# Designing a minibinder against phosphopantetheine adenylyltransferase

The target is bacterial phosphopantetheine adenylyltransferase.

Target sequence: MSVNRRIAVYPGTFDPITLGHIDVLRRAGHIFDHVMVAVAPSDSKSPWFSLDERLAMAREACSDLPNVSVETLSGLTAEFARSRGAAVIIRGLRKFSDFEFEFDLAHANRLLAPEIETVVLMPSKEQFVTSSSFVKDIARHRIAAAADFVPPCVMPRLKAKMATLSK

Starting binder: QEEIKFLTPEEFFEYFEEEYAEEAEEIRENGGDDEEDLEELEKRFEKFKEYFMKAFDGGNIKFVIFLD

A model of the two together, with the target as the first chain:
């Protein structure tokens, strides 16, 4: 199997995709010829949005990024990346408390696919606080303020979700 | 414009050292059990330092970091 050093995979739940994720993708687009956003079907937490909703938002949000595609993450991230001929797994890092997890994850992925490297990118200072969890917290208190932290396509879905949660 | 910059291990550590200091200040300003909360924060930062040393000690760790 040939590994293309110009292809990277960016895995995550994207519940929802945020401007912090977009910032990472823009930076990655200056490094790699192609970046595959790999949306995890589930995680150990209850996502606000279904897999189909998260895929739709990610595709719409990335539509202006010419070297980005969006797929469902199937199986283990390292094996998915290998099957797509990617040489790199991209991870975002925002807080020092997350370093232990990211180190352990990168180590495990190297054991599974030693030819694939993990690259950690930090978002800009403007997007440092912007995570899916932060967006959800803002939406609970003042939904209009969430517009500053998400792609425009996300806002209608956030508003609809908040309408159902307020019951 | 965002730029791609490679940080030295020292610059990377300093970035999170600033985060630690800011979080400690917020704990002191918000009151409550600030001694206990500060101790818990310190434990989390010591854990970060442990993993940081593993990542960069001897140059044997094989992942690359790109920062703003």
């Amino acid at each position: 199997m040939s590994v293309n050093r110009r292809i990277a995979v960016y895995p995550g739940t994207f519940d929802p995709i945020t401007l912090g994720h977009i910032d990472v993708l823009r930076r990655a687009g200056h490094i790699f010829d192609h970046v595959m956003v790999a949306v995890a079907p589930s995680d150990s937490k209850s996502p606000w949005f279904s897999l189909d909703e998260r895929l739709a938002m990610a595709r719409e949000a990335c539509s202006d990024l010419p070297n980005v595609s969006v797929e469902t993450l199937s199986g283990l991230t390292a094996e998915f990346a290998r099957s797509r001929g990617a040489a790199v797994i991209i991870r975002g890092l925002r807080k020092f408390s997350d370093f232990e997890f990211e180190f352990d994850l990168a180590h495990a992925n190297r054991l599974l696919a030693p030819e694939i490297e993990t690259v950690v990118l930090m978002p800009s200072k403007e997007q440092f606080v912007t995570s899916s969890s932060f967006v959800k917290d803002i939406a609970r208190h003042r939904i209009a303020a969430a517009a500053d932290f998400v792609p425009p396509c996300v806002m209608p879905r956030l508003k609809a979700k908040m309408a159902t949660l307020s019951k | 414009q965002e730029e791609i910059k490679f940080l030295t291990p020292e610059e990377f550590f300093e970035y999170f050292e600033e985060e630690y200091a800011e979080e400690a200040e917020e704990i002191r300003e918000n009151g409550g059990d600030d001694e206990e909360d500060l101790e818990e924060l310190e434990k989390r930062f010591e854990k970060f330092k442990e993993y940081f040393m593993k990542a960069f000690d001897g140059g044997n760790i094989k992942f690359v970091i790109f920062l703003d």

All structures and binding outcomes here are computed by a model rather than measured.

## 1. E19D

Problem: In the starting binder, our first reference, E19 touches target K95 and F96 and hydrogen-bonds to the F96 backbone. What does E19D do?

Solution: The candidate scores below the reference, and the model cannot place it reliably. Aspartate keeps the charge but may be too short to reach that backbone.

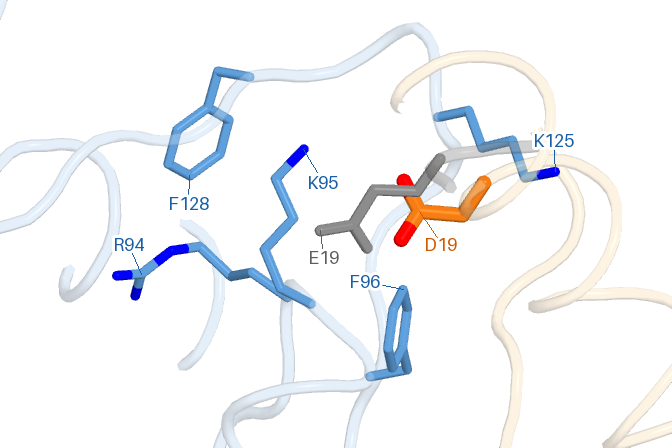
E19D near target K95 and F96, with the old side chain gray, the new one orange and target residues blue. Each close-up shows one of several predicted models, with close polar atoms joined by dashes; a bond that most other predictions lack is treated as absent in the text.

## 2. E2D

Problem: Binder loop residue E2 starts out near target D23, another negative charge. How does E2D fare?

Solution: Computed binding holds steady, so the reference stays. D2 only grazes target H30, and this end of the chain probably contributes little.

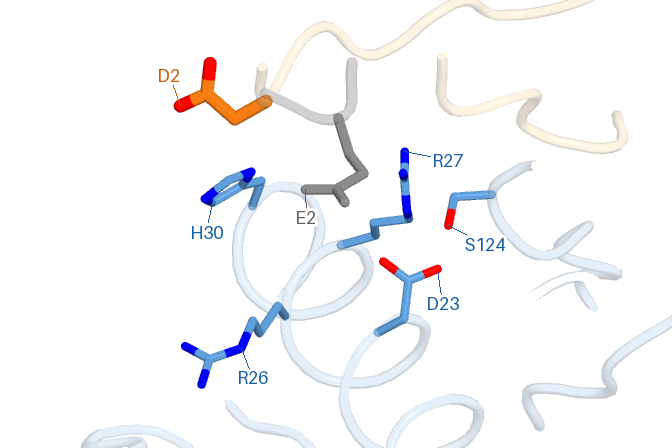
E2D near target D23, R27 and H30.

## 3. Y51R

Problem: Y51, in the binder's second helix, lies against target F99, E100 and F103 and hydrogen-bonds to E100. What follows from Y51R?

Solution: Predicted affinity decreases, and no dependable binding mode emerges. Arginine could pair with E100, but its charge probably suits the flanking phenylalanines poorly.

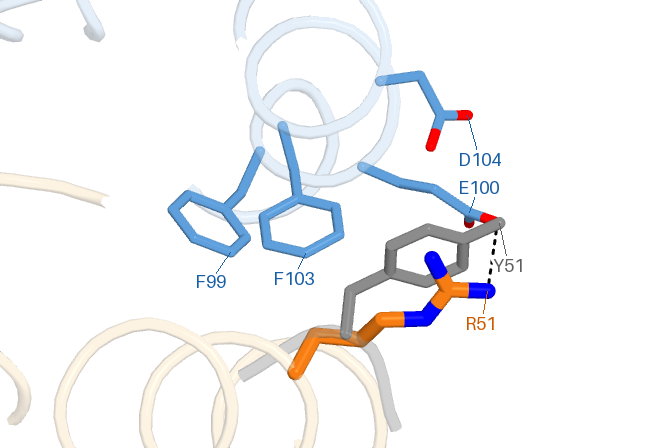
Y51R among target F99, E100 and F103.

## 4. I65M

Problem: I65, on the binder's second strand, contacts target V120. What happens with I65M?

Solution: The candidate is more likely to bind, by the model, and becomes the reference. M65 meets target M122, which binder L67 releases, while binder V64 gains target L121. A flexible, unbranched side chain may help the paired strands settle together.

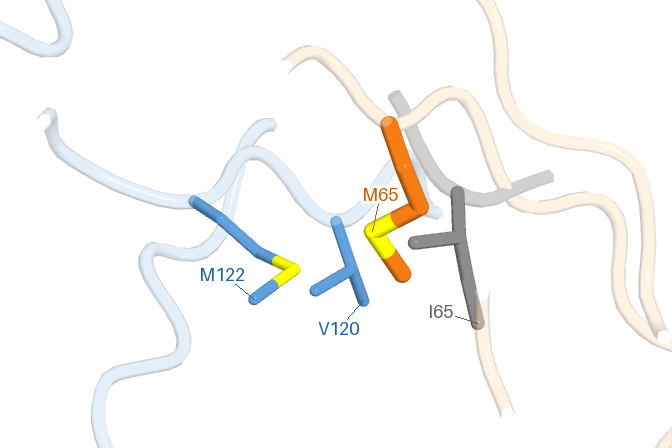
I65M beside target V120 and M122.

## 5. F16I

Problem: F16, in the binder's first helix, nestles among target L93, K95, F96 and M122. What is the effect of F16I?

Solution: Computed binding goes down. I16 retains only F96, and binder E19 loses its hydrogen bond to the target backbone. Isoleucine seems too small to fill the space the ring occupies.

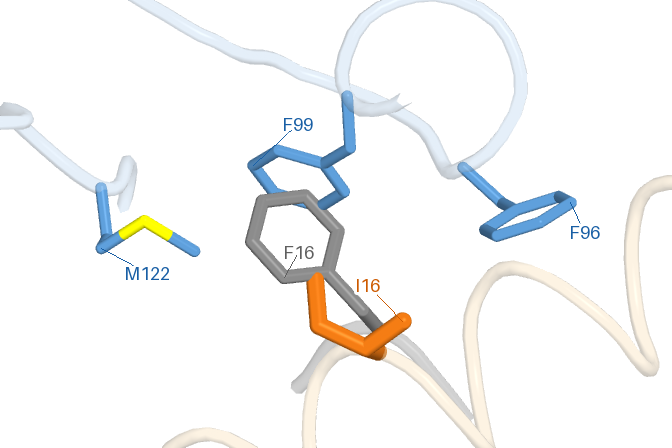
F16I near target F96, F99 and M122, with the old binder laid onto the new pose.

## 6. L7M

Problem: Binder loop residue L7 just brushes target M122. Does L7M matter?

Solution: The candidate scores level with the reference and is set aside. M7 makes fuller contact with M122, apparently too peripheral a gain to count.

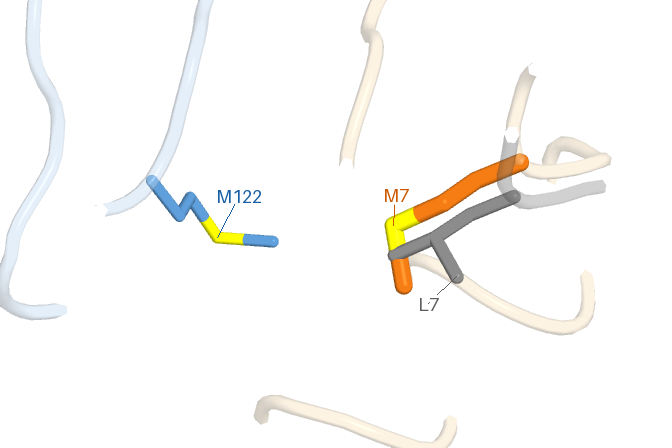
L7M beside target M122.

## 7. N60L

Problem: N60, in the loop before the binder's second strand, touches target R110. Where does N60L lead?

Solution: Predicted affinity increases, making this the new reference. L60 lies along target F103, A106, H107 and R110, and binder K47 gains a salt bridge with target E100. Leucine likely covers this partly nonpolar helix face better than a polar amide does.

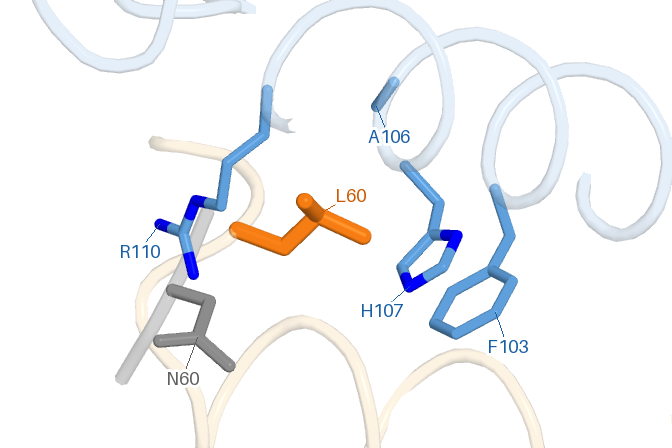
N60L against target F103, A106, H107 and R110.

## 8. E2Y

Problem: Binder E2 now makes only glancing contact with target H30. What does E2Y bring?

Solution: Predicted affinity is essentially unchanged, and the reference stays. Y2 rests against target R27 and H30, while binder R44 loses its hydrogen bond to target S97. Position 2 again seems to matter little.

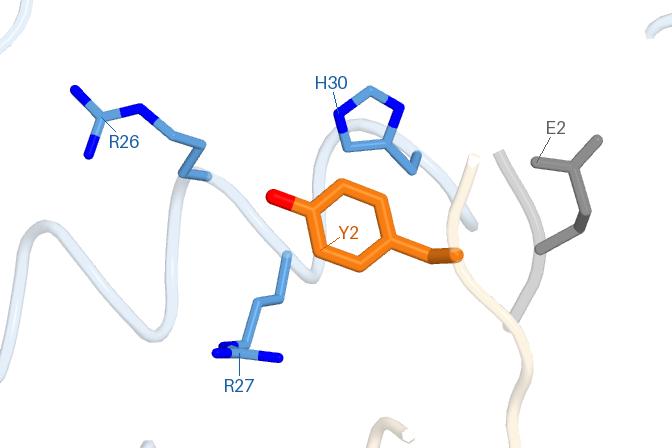
E2Y near target R26, R27 and H30, with the old binder laid onto the new pose.

## 9. Q1A+L7Y+L60A

Problem: Binder Q1 and L7 skim target H30 and M122, respectively, while L60 covers target F103, A106, H107 and R110. How does Q1A+L7Y+L60A compare?

Solution: It scores far below the reference, with no reliable placement on the target. Losing the leucine's coverage at 60 is a plausible cause, but the three changes cannot be separated.

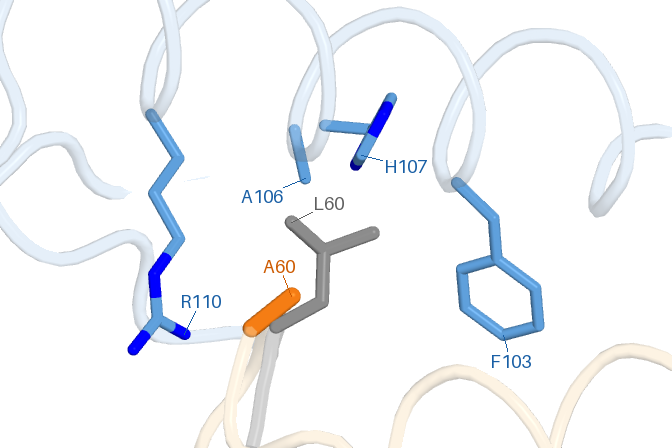
L60A near target F103, A106, H107 and R110.

## 10. F66V

Problem: F66, on the binder's second strand, contacts target R27, I31 and L121. What comes of F66V?

Solution: Computed binding goes up, and the candidate takes over as reference. V66 touches target R27, H30 and I31, and its backbone hydrogen-bonds to R27. Compact and well suited to strands, valine may let the backbone approach this target helix more closely.

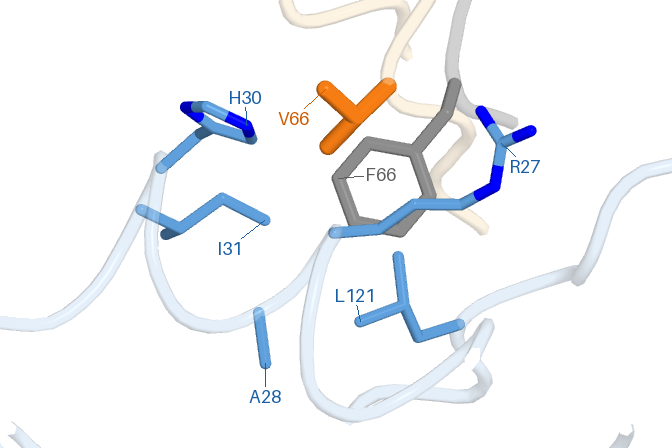
F66V among target R27, H30, I31 and L121.

## 11. Y51L

Problem: Binder Y51 still sits against target F99, E100 and F103, hydrogen-bonded to E100. What about Y51L?

Solution: The candidate is about as likely to bind, by the model, so tyrosine stays for now. L51 keeps the same neighbors without the hydrogen bond. Together with Y51R, this suggests that nonpolar contact is what counts here.

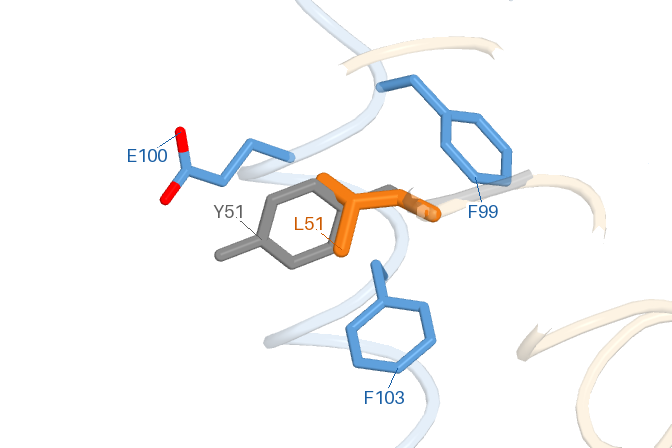
Y51L among target F99, E100 and F103.

## 12. Y51L+F52V+G58M

Problem: In the binder's second helix, Y51 contacts target F99, E100 and F103, F52 touches F99, and G58 has no consistent partner. What does Y51L+F52V+G58M do?

Solution: It scores above the reference, and all three changes carry forward. L51 and V52 keep those neighbors, while M58 reaches target F103 and its backbone hydrogen-bonds to target R110. Binder M65 loses target M122. Added coverage of F103 may help, but this candidate alone cannot assign the credit.

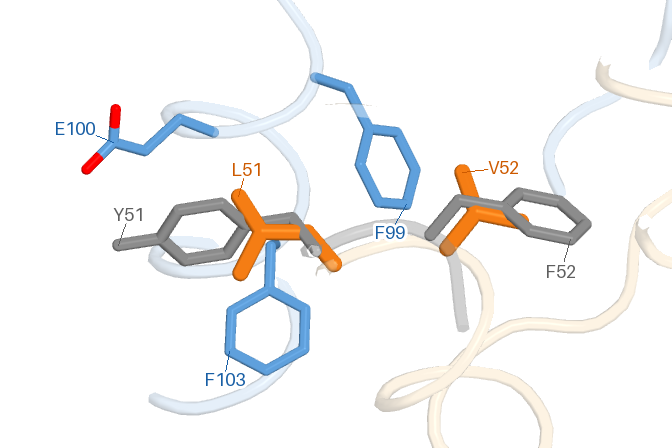
Y51L and F52V near target F99, E100 and F103.

## 13. V64I

Problem: Binder V64 touches target V119 and L121 and forms backbone hydrogen bonds with V120 and M122. Does V64I make a difference?

Solution: Computed binding barely moves, and valine stays. I64 preserves all these contacts, probably because both branched residues support strand pairing equally well.

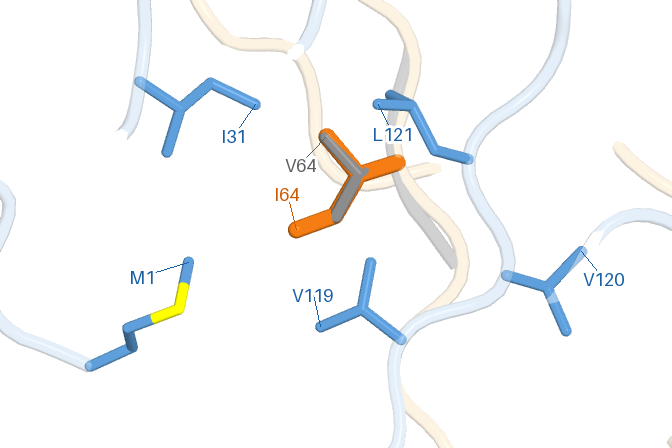
V64I beside target V119, V120 and L121.

## 14. V52A

Problem: Binder V52 rests against target F99. What happens with V52A?

Solution: The candidate scores much like the reference, which stands. A52 still touches F99, and binder F12 shifts from target V120 to F99. A small side chain appears sufficient.

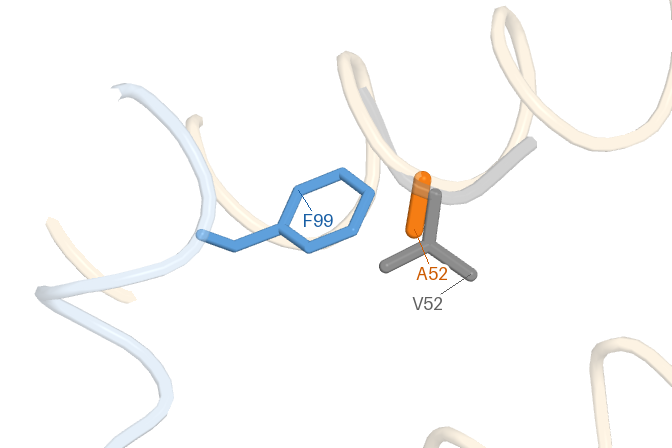
V52A beside target F99.

## 15. V52F

Problem: With binder V52 still against target F99, how does V52F fare?

Solution: The candidate is less likely to bind, by the model. F52 also touches F99, so the contacts do not readily explain the drop, though the ring may crowd its neighbors. This reversal suggests that F52V contributes to the gain in candidate 12.

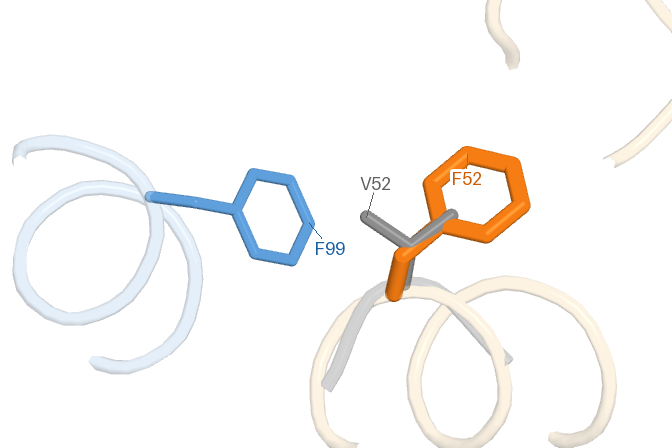
V52F beside target F99.

## 16. K62M

Problem: Binder K62 forms a salt bridge with target E117 and backbone hydrogen bonds with T118 and V120. What does K62M change?

Solution: Predicted affinity stays about the same, and lysine is retained. M62 keeps the backbone bonds and lies against target E117 and V119. Either the salt bridge adds little or the nonpolar contact compensates.

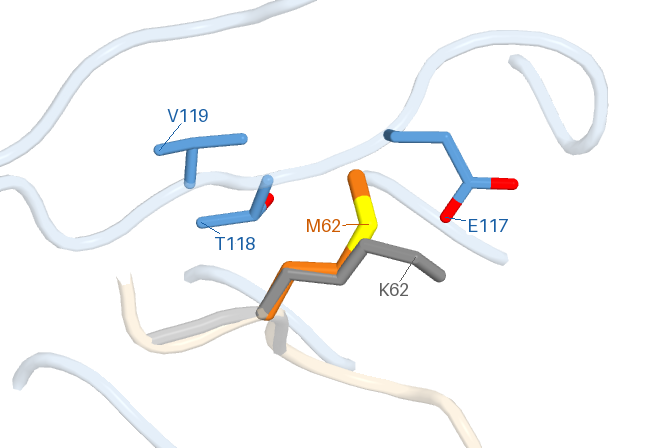
K62M beside target E117, T118 and V119.

## What the target wants

Candidate 12 is the best overall, carrying Y51L+F52V+G58M+N60L+I65M+F66V. It scores far above the start, and the model is confident of its interface.

Final binder: QEEIKFLTPEEFFEYFEEEYAEEAEEIRENGGDDEEDLEELEKRFEKFKELVMKAFDMGLIKFVMVLD

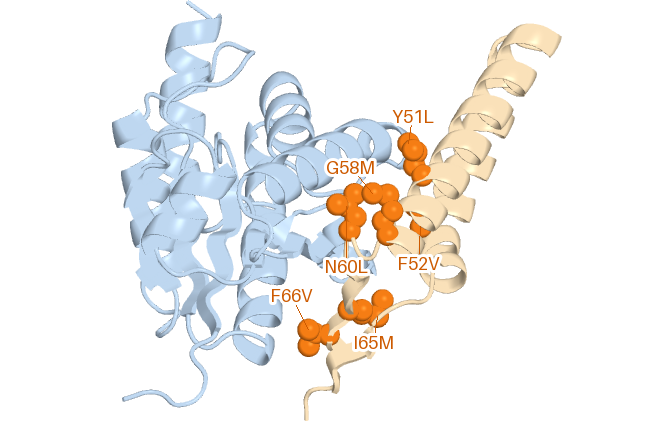
The final complex, with the target pale blue, the binder pale orange and side chains that differ from the start as orange spheres.

The predictions favor a binder strand that pairs with target T118 to M122 through the backbone of positions 62 and 64, where similarly sized side chains are tolerated. Farther along, they prefer methionine at 65 and a compact valine at 66, facing target R27, H30 and I31.

Around target F96, they favor binder F16's large ring and E19's long reach to the backbone. Along the target helix from F99 to R110, they favor leucine or tyrosine at binder 51, valine or alanine at 52, and leucine at 60. M58 extends this coverage, though it is never tested alone.

The changes to avoid, by the model, are shortening binder 16 or 19, putting arginine at 51, restoring phenylalanine at 52, and the combination Q1A+L7Y+L60A. The single changes tried at binder positions 2 and 7 add contact at best, without improving predicted binding.